Point replacements in a minibinder against Dtox_1218

The target was the UPF0102 protein Dtox_1218 from Eubacteriales: MTVKKQLLGRLGESVAARYLYSKGFIIIHQNFRCRLGEIDIIAREKGVTVFVEVRSRCGSSYGLPQESVVIKKQVKLRKLAQYYIARYALTGDFRFDVVAVMFEQDNSIKLIEHFRNAF

The starting minibinder was: QVTVERLEFDPKASARILKDFVLSLRYEELVKDFSPEEKKEVLEFMKKIERLARKNGMSFLLAVQ

Backbone model:
Amino acid sequence: MTVKKQLLGRLGESVAARYLYSKGFIIIHQNFRCRLGEIDIIAREKGVTVFVEVRSRCGSSYGLPQESVVIKKQVKLRKLAQYYIARYALTGDFRFDVVAVMFEQDNSIKLIEHFRNAF
Amino acid sequence: QVTVERLEFDPKASARILKDFVLSLRYEELVKDFSPEEKKEVLEFMKKIERLARKNGMSFLLAVQ
């Protein structure tokens, strides 16, 4: 992964977290890592724990069909969420969201799409 | 069951968020294990954001130039 891709990914995660915060989410973790992998954002919305995958893209495409996350990544994120839930003894409802951040070539932010219950 | 919310950004809102991101970076910590070429890539990224911010009427000090 190039440094530019790394920075754009970090920027996308920062933008996504700011967006969720502005919508009343409580940000619990950013870039949670363990030996199983990483979760981009873990947040709470009105008592629901939300595991968020952030997708950063450069270009004009709006992610139709809806910035879908490939099944292999979905399976991995579900395993990571189970690990997180057990580790912190969480209860209540859980869900998985995707936040897609679209950048222009000059790195300006064009669009955010927030997919609730994405998978 | 999937619901979608979209937010489009104007240039000034975008520039403000990008400026805040760059100002939040701890450059020395970020690049401590980077090669000279990788450090150059970080600087180019930050300079693009500085230029974008300036184009939108915002100036900020980029201490790593």

All structures here were computed, and every gain, loss or lack of change in binding is a prediction rather than a measurement.

1. Valine in place of Glu8, on the binder's strand, was predicted to leave binding about the same. The glutamate only grazed the target's Lys110 and Leu111, and so did the valine. With so little contact, the charge probably mattered little. The starting sequence remained the working design.

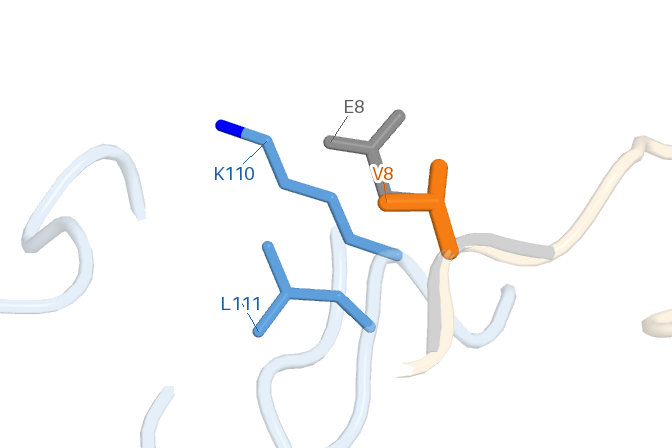
Valine in place of Glu8 near target Lys110 and Leu111, with the old side chain gray, the new one orange and target residues blue. Here and below, any dashes link polar atoms that lie close in one sampled model; some don't hold up in repeat predictions, and the text doesn't count them.

2. Methionine in place of Leu18 and glycine in place of Phe21, both in the binder's first helix, were together predicted to impair binding severely. Leu18 had rested against the target's Leu11 and Ser108, and Phe21 against its Arg10, Leu11 and Ser14. The mutant could not be placed reliably on the target. Glycine removes the ring and tends to destabilize helices, but the methionine may also have contributed.

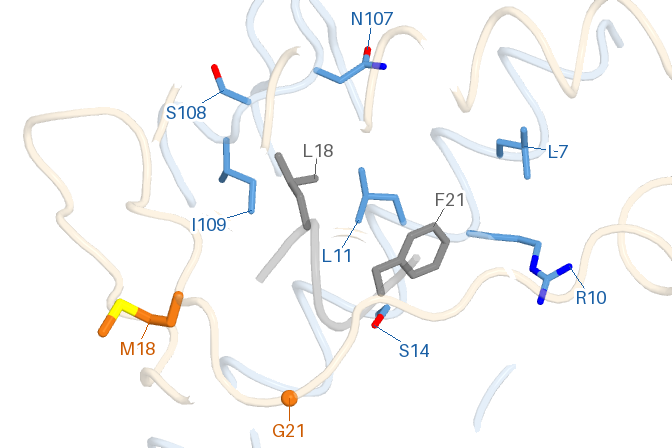
Methionine at 18 and glycine at 21, overlaid on the working design near target Arg10, Leu11, Ser14 and Ser108.

3. A mutant with asparagine in place of Ser14 in the first helix and arginine in place of Glu38 in the third was predicted to impair binding. Asn14 kept the serine's hydrogen bond to the backbone of target Ile109 and also touched Ser108, while Arg38 still lay against target Val3. Binder Thr3 gained contact with target Arg116, but binder Phe9 lost its backbone hydrogen bond to target Lys110, and binder Phe34 left Val3. These losses may explain the decline, though neither replacement was tested alone.

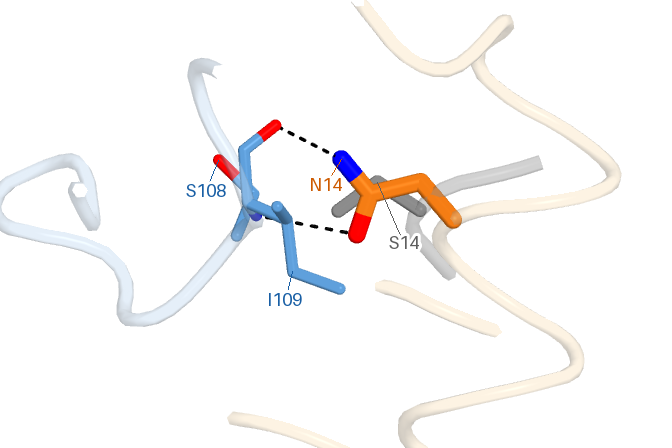
Asparagine in place of Ser14, beside target Ser108 and Ile109.

4. With isoleucine in place of Val4 on the strand, predicted binding hardly moved. Both side chains leaned on the target's Phe115. Both are nonpolar and beta-branched, which suits a strand, and the extra carbon apparently added nothing useful.

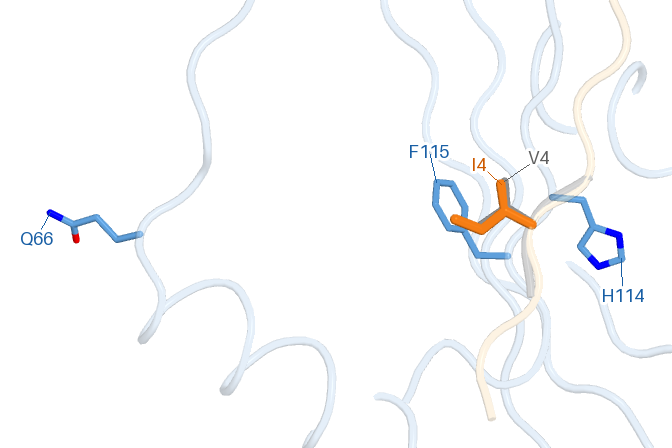
Isoleucine in place of Val4, with target Gln66, His114 and Phe115.

5. Glutamate in place of Leu7, also on the strand, was predicted to be roughly neutral. It preserved the leucine's contact with target Tyr19 and its backbone hydrogen bond to Ile112, and added a salt bridge to target Lys23. Meanwhile, binder Glu5 lost its hydrogen bond to Tyr19, so gain and loss may have cancelled. Leu7 stayed.

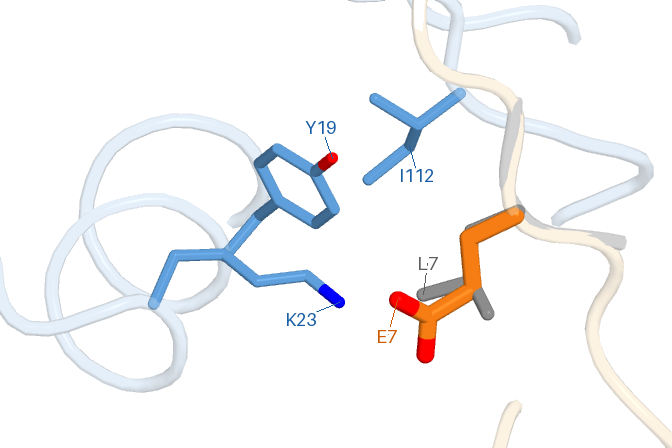
Glutamate in place of Leu7, with target Tyr19, Lys23 and Ile112.

6. Leucine in place of Phe21, combined with histidine in place of Lys55 in the third helix, was predicted to impair binding. Leu21 retained the target's Leu11 and Ser14 but exchanged Arg10 for Val15 and Arg18. Neither residue at binder position 55 made lasting contact. Losing the flat aromatic face is a plausible cause, although an indirect effect of the histidine cannot be excluded.

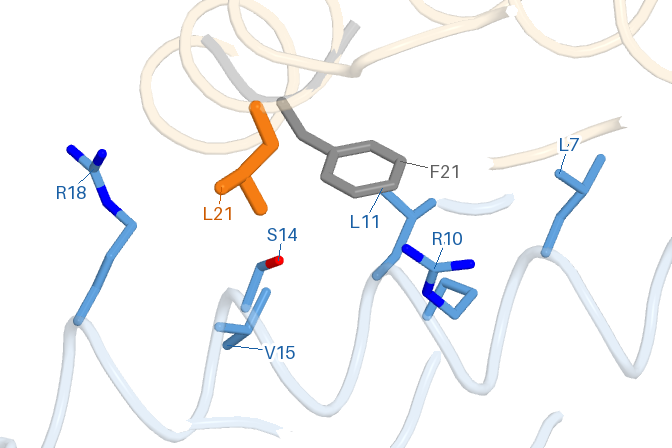
Leucine in place of Phe21, among target Arg10, Leu11, Ser14, Val15 and Arg18.

7. Histidine in place of Leu18 and tyrosine in place of Lys48 were predicted to impair binding drastically. No dependable bound arrangement emerged. In the third helix, Lys48 had sat near the target's like-charged Lys4, but any relief from removing that repulsion was not enough. A polar ring may fit poorly against target Leu11, though the two effects could not be separated.

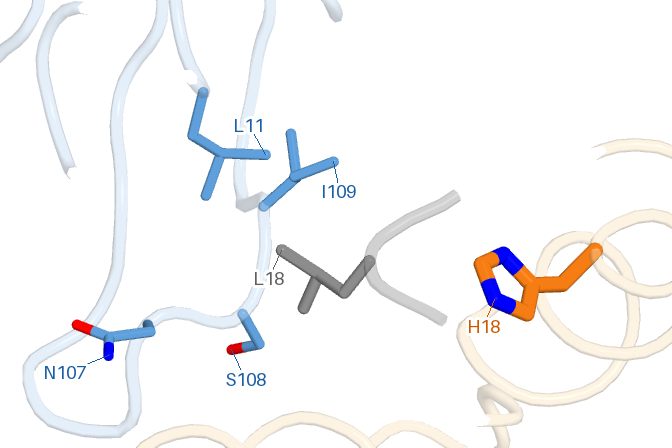
Histidine in place of Leu18, overlaid on the working design near target Leu11, Asn107, Ser108 and Ile109.

8. Tyrosine in place of Phe9, on the strand, was predicted to improve binding. Like phenylalanine, it lay against the target's Ile109 and Ile112 and made a backbone hydrogen bond to Lys110. The added hydroxyl had no identified partner, so the contacts did not explain the gain. This mutant became the working design.

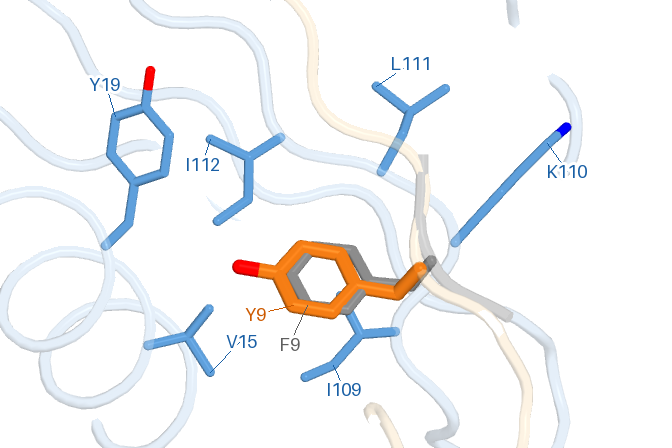
Tyrosine in place of Phe9, with target Ile109, Lys110 and Ile112.

9. Glutamine in place of Leu18 was predicted to impair binding severely, and the mutant had no trustworthy position on the target. Here the replacement at 18 stood alone. A polar amide is costly to bury without hydrogen bond partners, and it probably could not supply the snug nonpolar contact that leucine made with target Leu11.

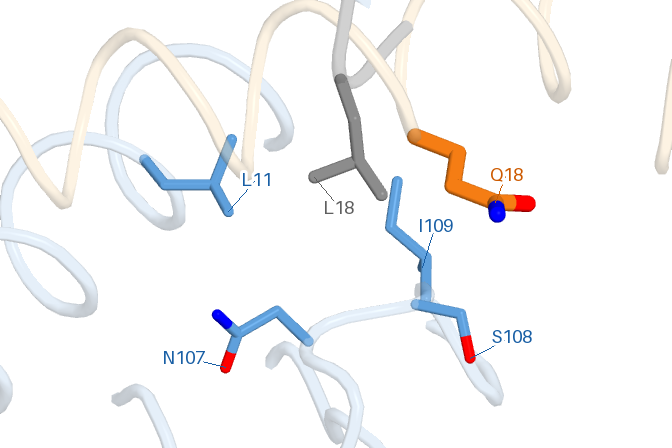
Glutamine in place of Leu18, overlaid on the working design near target Leu11 and Ser108.

10. Lysine in place of Leu7, together with tyrosine in place of Phe34 in the loop before the third helix, was predicted to improve binding. Lys7 kept the contact with target Tyr19, presumably through its long carbon chain, and the backbone hydrogen bond to Ile112. Tyr34 stayed on target Val3, while binder Phe45 lost touch with target Asn107. Nothing in these contacts accounted for the gain or singled out either replacement. Both entered the working design.

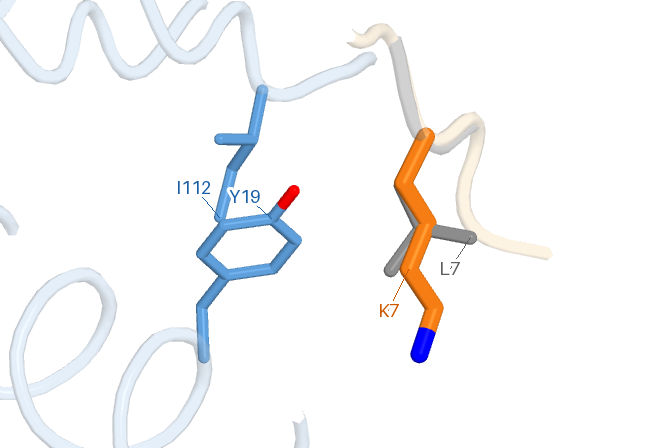
Lysine in place of Leu7, beside target Tyr19 and Ile112.

11. Leucine in place of Val2, just before the strand, and methionine in place of Glu41, in the third helix, were jointly predicted to impair binding. Valine had touched the target's Phe115 and Ala118, whereas leucine reached only Phe115. Met41 lay against target Val3, as the glutamate had. Either the lost contact or the lost negative charge could have mattered.

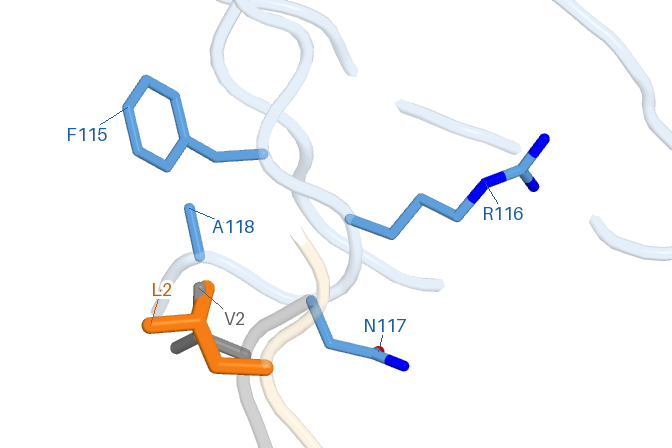
Leucine in place of Val2, with target Phe115 and Ala118.

12. Isoleucine in place of Tyr34 made little difference to predicted binding. The smaller side chain gave up the tyrosine's contact with target Val3, but binder Leu30 came to rest against target Leu7, perhaps compensating. The working design kept its tyrosine.

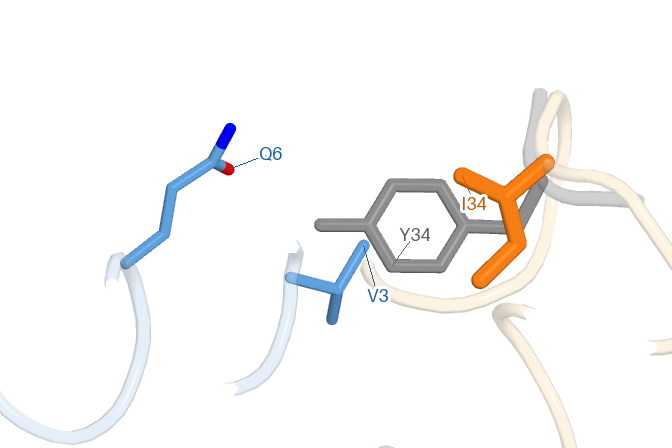
Isoleucine in place of Tyr34, near target Val3 and Gln6.

13. Arginine in place of Asp20, in the first helix, was predicted to impair binding sharply. The aspartate had formed a salt bridge with the target's Arg18, and the mutant could not be positioned with any certainty. Reversing the charge probably turned an attraction into a repulsion between two arginines.

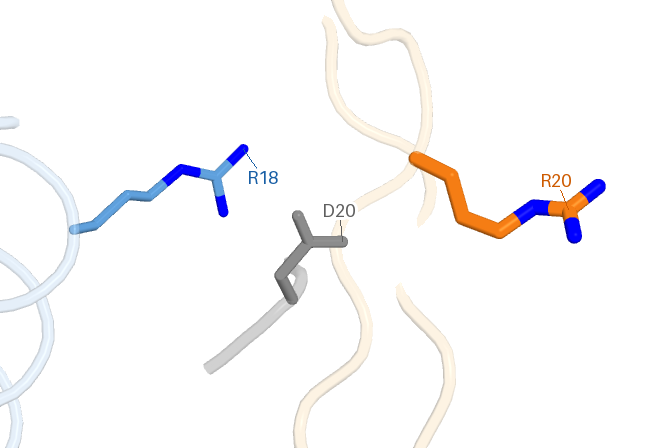
Arginine in place of Asp20, overlaid on the working design beside target Arg18.

14. On its own, methionine in place of Glu41 was predicted to impair binding. The glutamate had sat against target Val3, whereas the methionine only brushed Val3 and Lys4. Binder Phe45 regained target Asn107, but that was not enough. An acidic residue may suit this lysine-rich end of the target. This replacement could also account for the decline in mutant 11, leaving the effect of Leu2 unresolved.

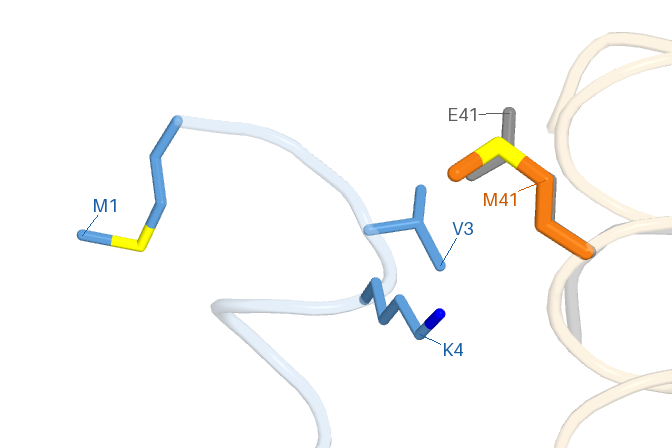
Methionine in place of Glu41, near target Met1, Val3 and Lys4.

15. Tryptophan in place of Phe21 was predicted to improve binding. The larger ring system kept the target's Arg10 and Leu11 while giving up Ser14. Binder Leu30 also gained contact with target Leu7, and binder Phe45 with target Lys4 and Leu8. A broad aromatic face may seat the binder better along this target helix, consistent with the poorer mutants carrying glycine or leucine here. Trp21 joined the working design.

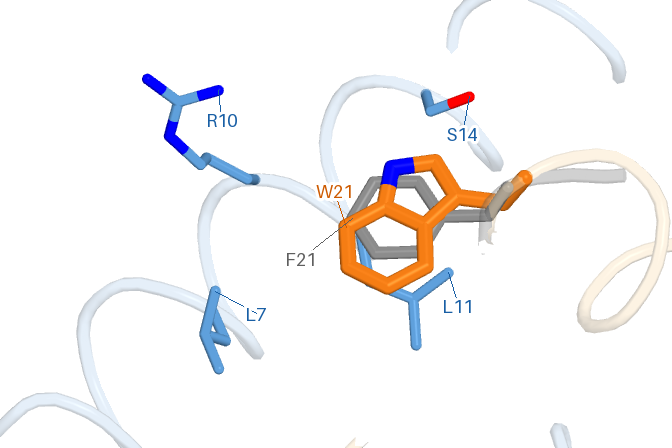
Tryptophan in place of Phe21, with target Leu7, Arg10, Leu11 and Ser14.

16. Arginine in place of Glu5 on the strand, paired with aspartate in place of Glu41, was predicted to impair binding greatly. Asp41 still touched target Val3, but Arg5 lost the backbone hydrogen bond to target His114 and only skimmed Ile112 and Glu113. Binder Thr3 and Lys7 lost their backbone bonds to target Arg116 and Ile112, and Lys7 left Tyr19. Repulsion between Arg5 and target Lys23 may have loosened the strand pairing, though the aspartate's share is unknown.

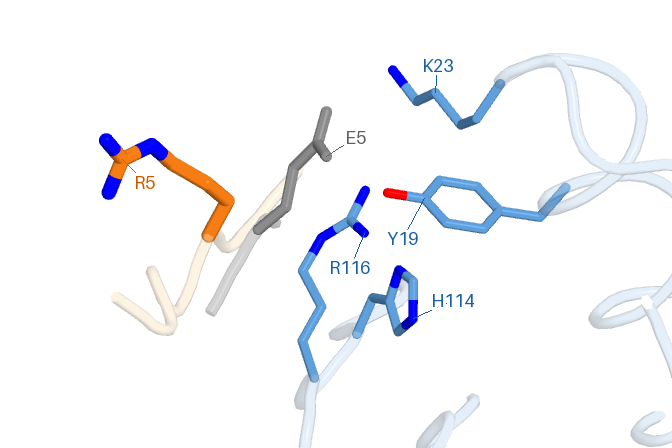
Arginine in place of Glu5, with target Tyr19, Lys23, His114 and Arg116.

17. Valine in place of Leu30, in the second helix, was predicted to have little effect on binding. Leucine had touched the target's Leu7 and Arg10, and the shorter valine reached only Arg10. The lost contact seemed dispensable, but the working design kept Leu30.

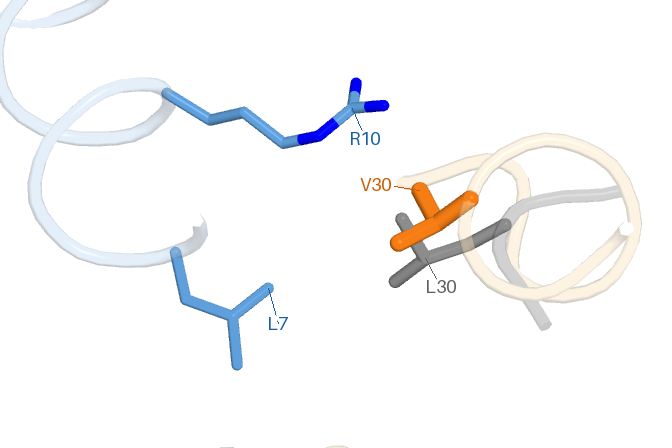
Valine in place of Leu30, near target Leu7 and Arg10.

18. Arginine in place of Lys7 left predicted binding essentially unchanged. It maintained the contact with target Tyr19 and the backbone bond to Ile112, and added a hydrogen bond to target Ser22. Such a bond may gain little if it merely replaces one with water. Lys7 was retained.

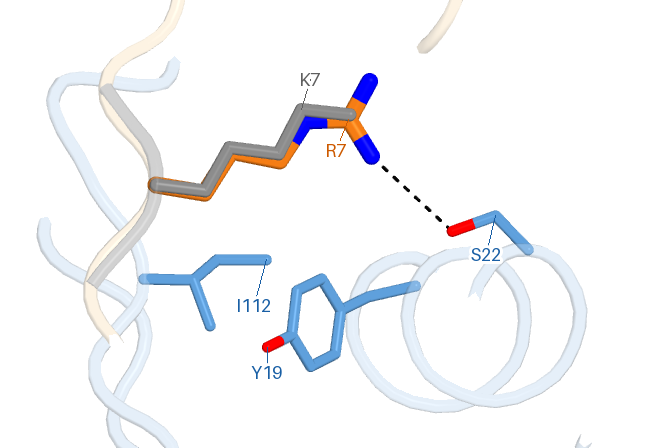
Arginine in place of Lys7, with target Tyr19, Ser22 and Ile112.

19. Isoleucine in place of Leu18 was predicted to impair binding. Leucine by then touched only target Leu11, while isoleucine also reached Ser108 and Ile109, so lost contact was not the explanation. Beta-branching is less favorable in a helix, and this site may need leucine's shape as well as its nonpolar character.

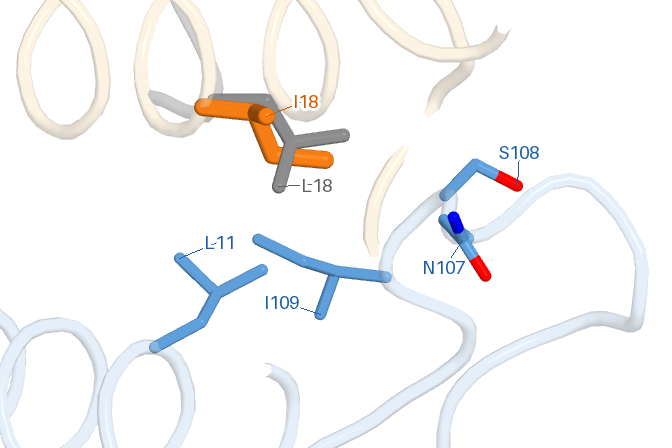
Isoleucine in place of Leu18, with target Leu11, Ser108 and Ile109.

The best design overall was mutant 15, carrying Lys7, Tyr9, Trp21 and Tyr34. It was predicted to bind far better than the starting design, with a confidently modelled interface: QVTVERKEYDPKASARILKDWVLSLRYEELVKDYSPEEKKEVLEFMKKIERLARKNGMSFLLAVQ

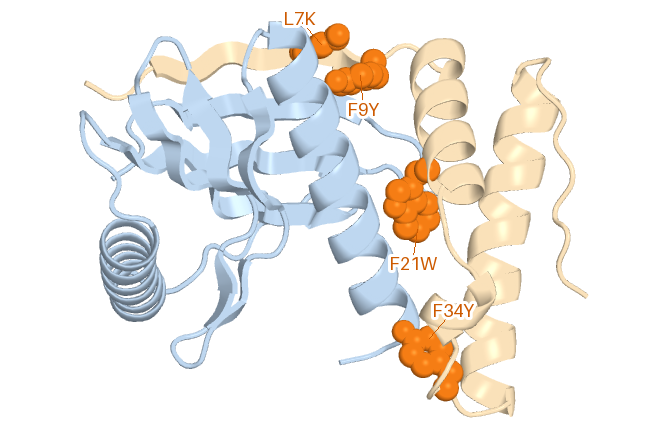
The final complex, with the target pale blue, the binder pale orange and side chains that differ from the start as orange spheres.

The predictions favored a binder whose strand paired with the target's, with binder positions 3, 5, 7 and 9 making backbone hydrogen bonds to Arg116, His114, Ile112 and Lys110. On that strand, they preferred tyrosine at 9, against target Ile109 and Ile112. They tolerated either charge at 7, valine or isoleucine at 4, and glutamate or valine at 8.

In the binder's first helix, they favored Leu18 against target Leu11, Asp20 opposite target Arg18, and a large aromatic at 21, best of all tryptophan, against target Arg10 and Leu11. Near target Val3, they preferred glutamate to methionine at binder position 41, while positions 30 and 34 accepted smaller nonpolar residues.

The clearest things to avoid, by these predictions, were a positive charge at 20 and departures from leucine at 18, particularly polar ones. Small side chains at 21 and arginine at 5 also looked unfavorable, though they were only tested alongside other replacements.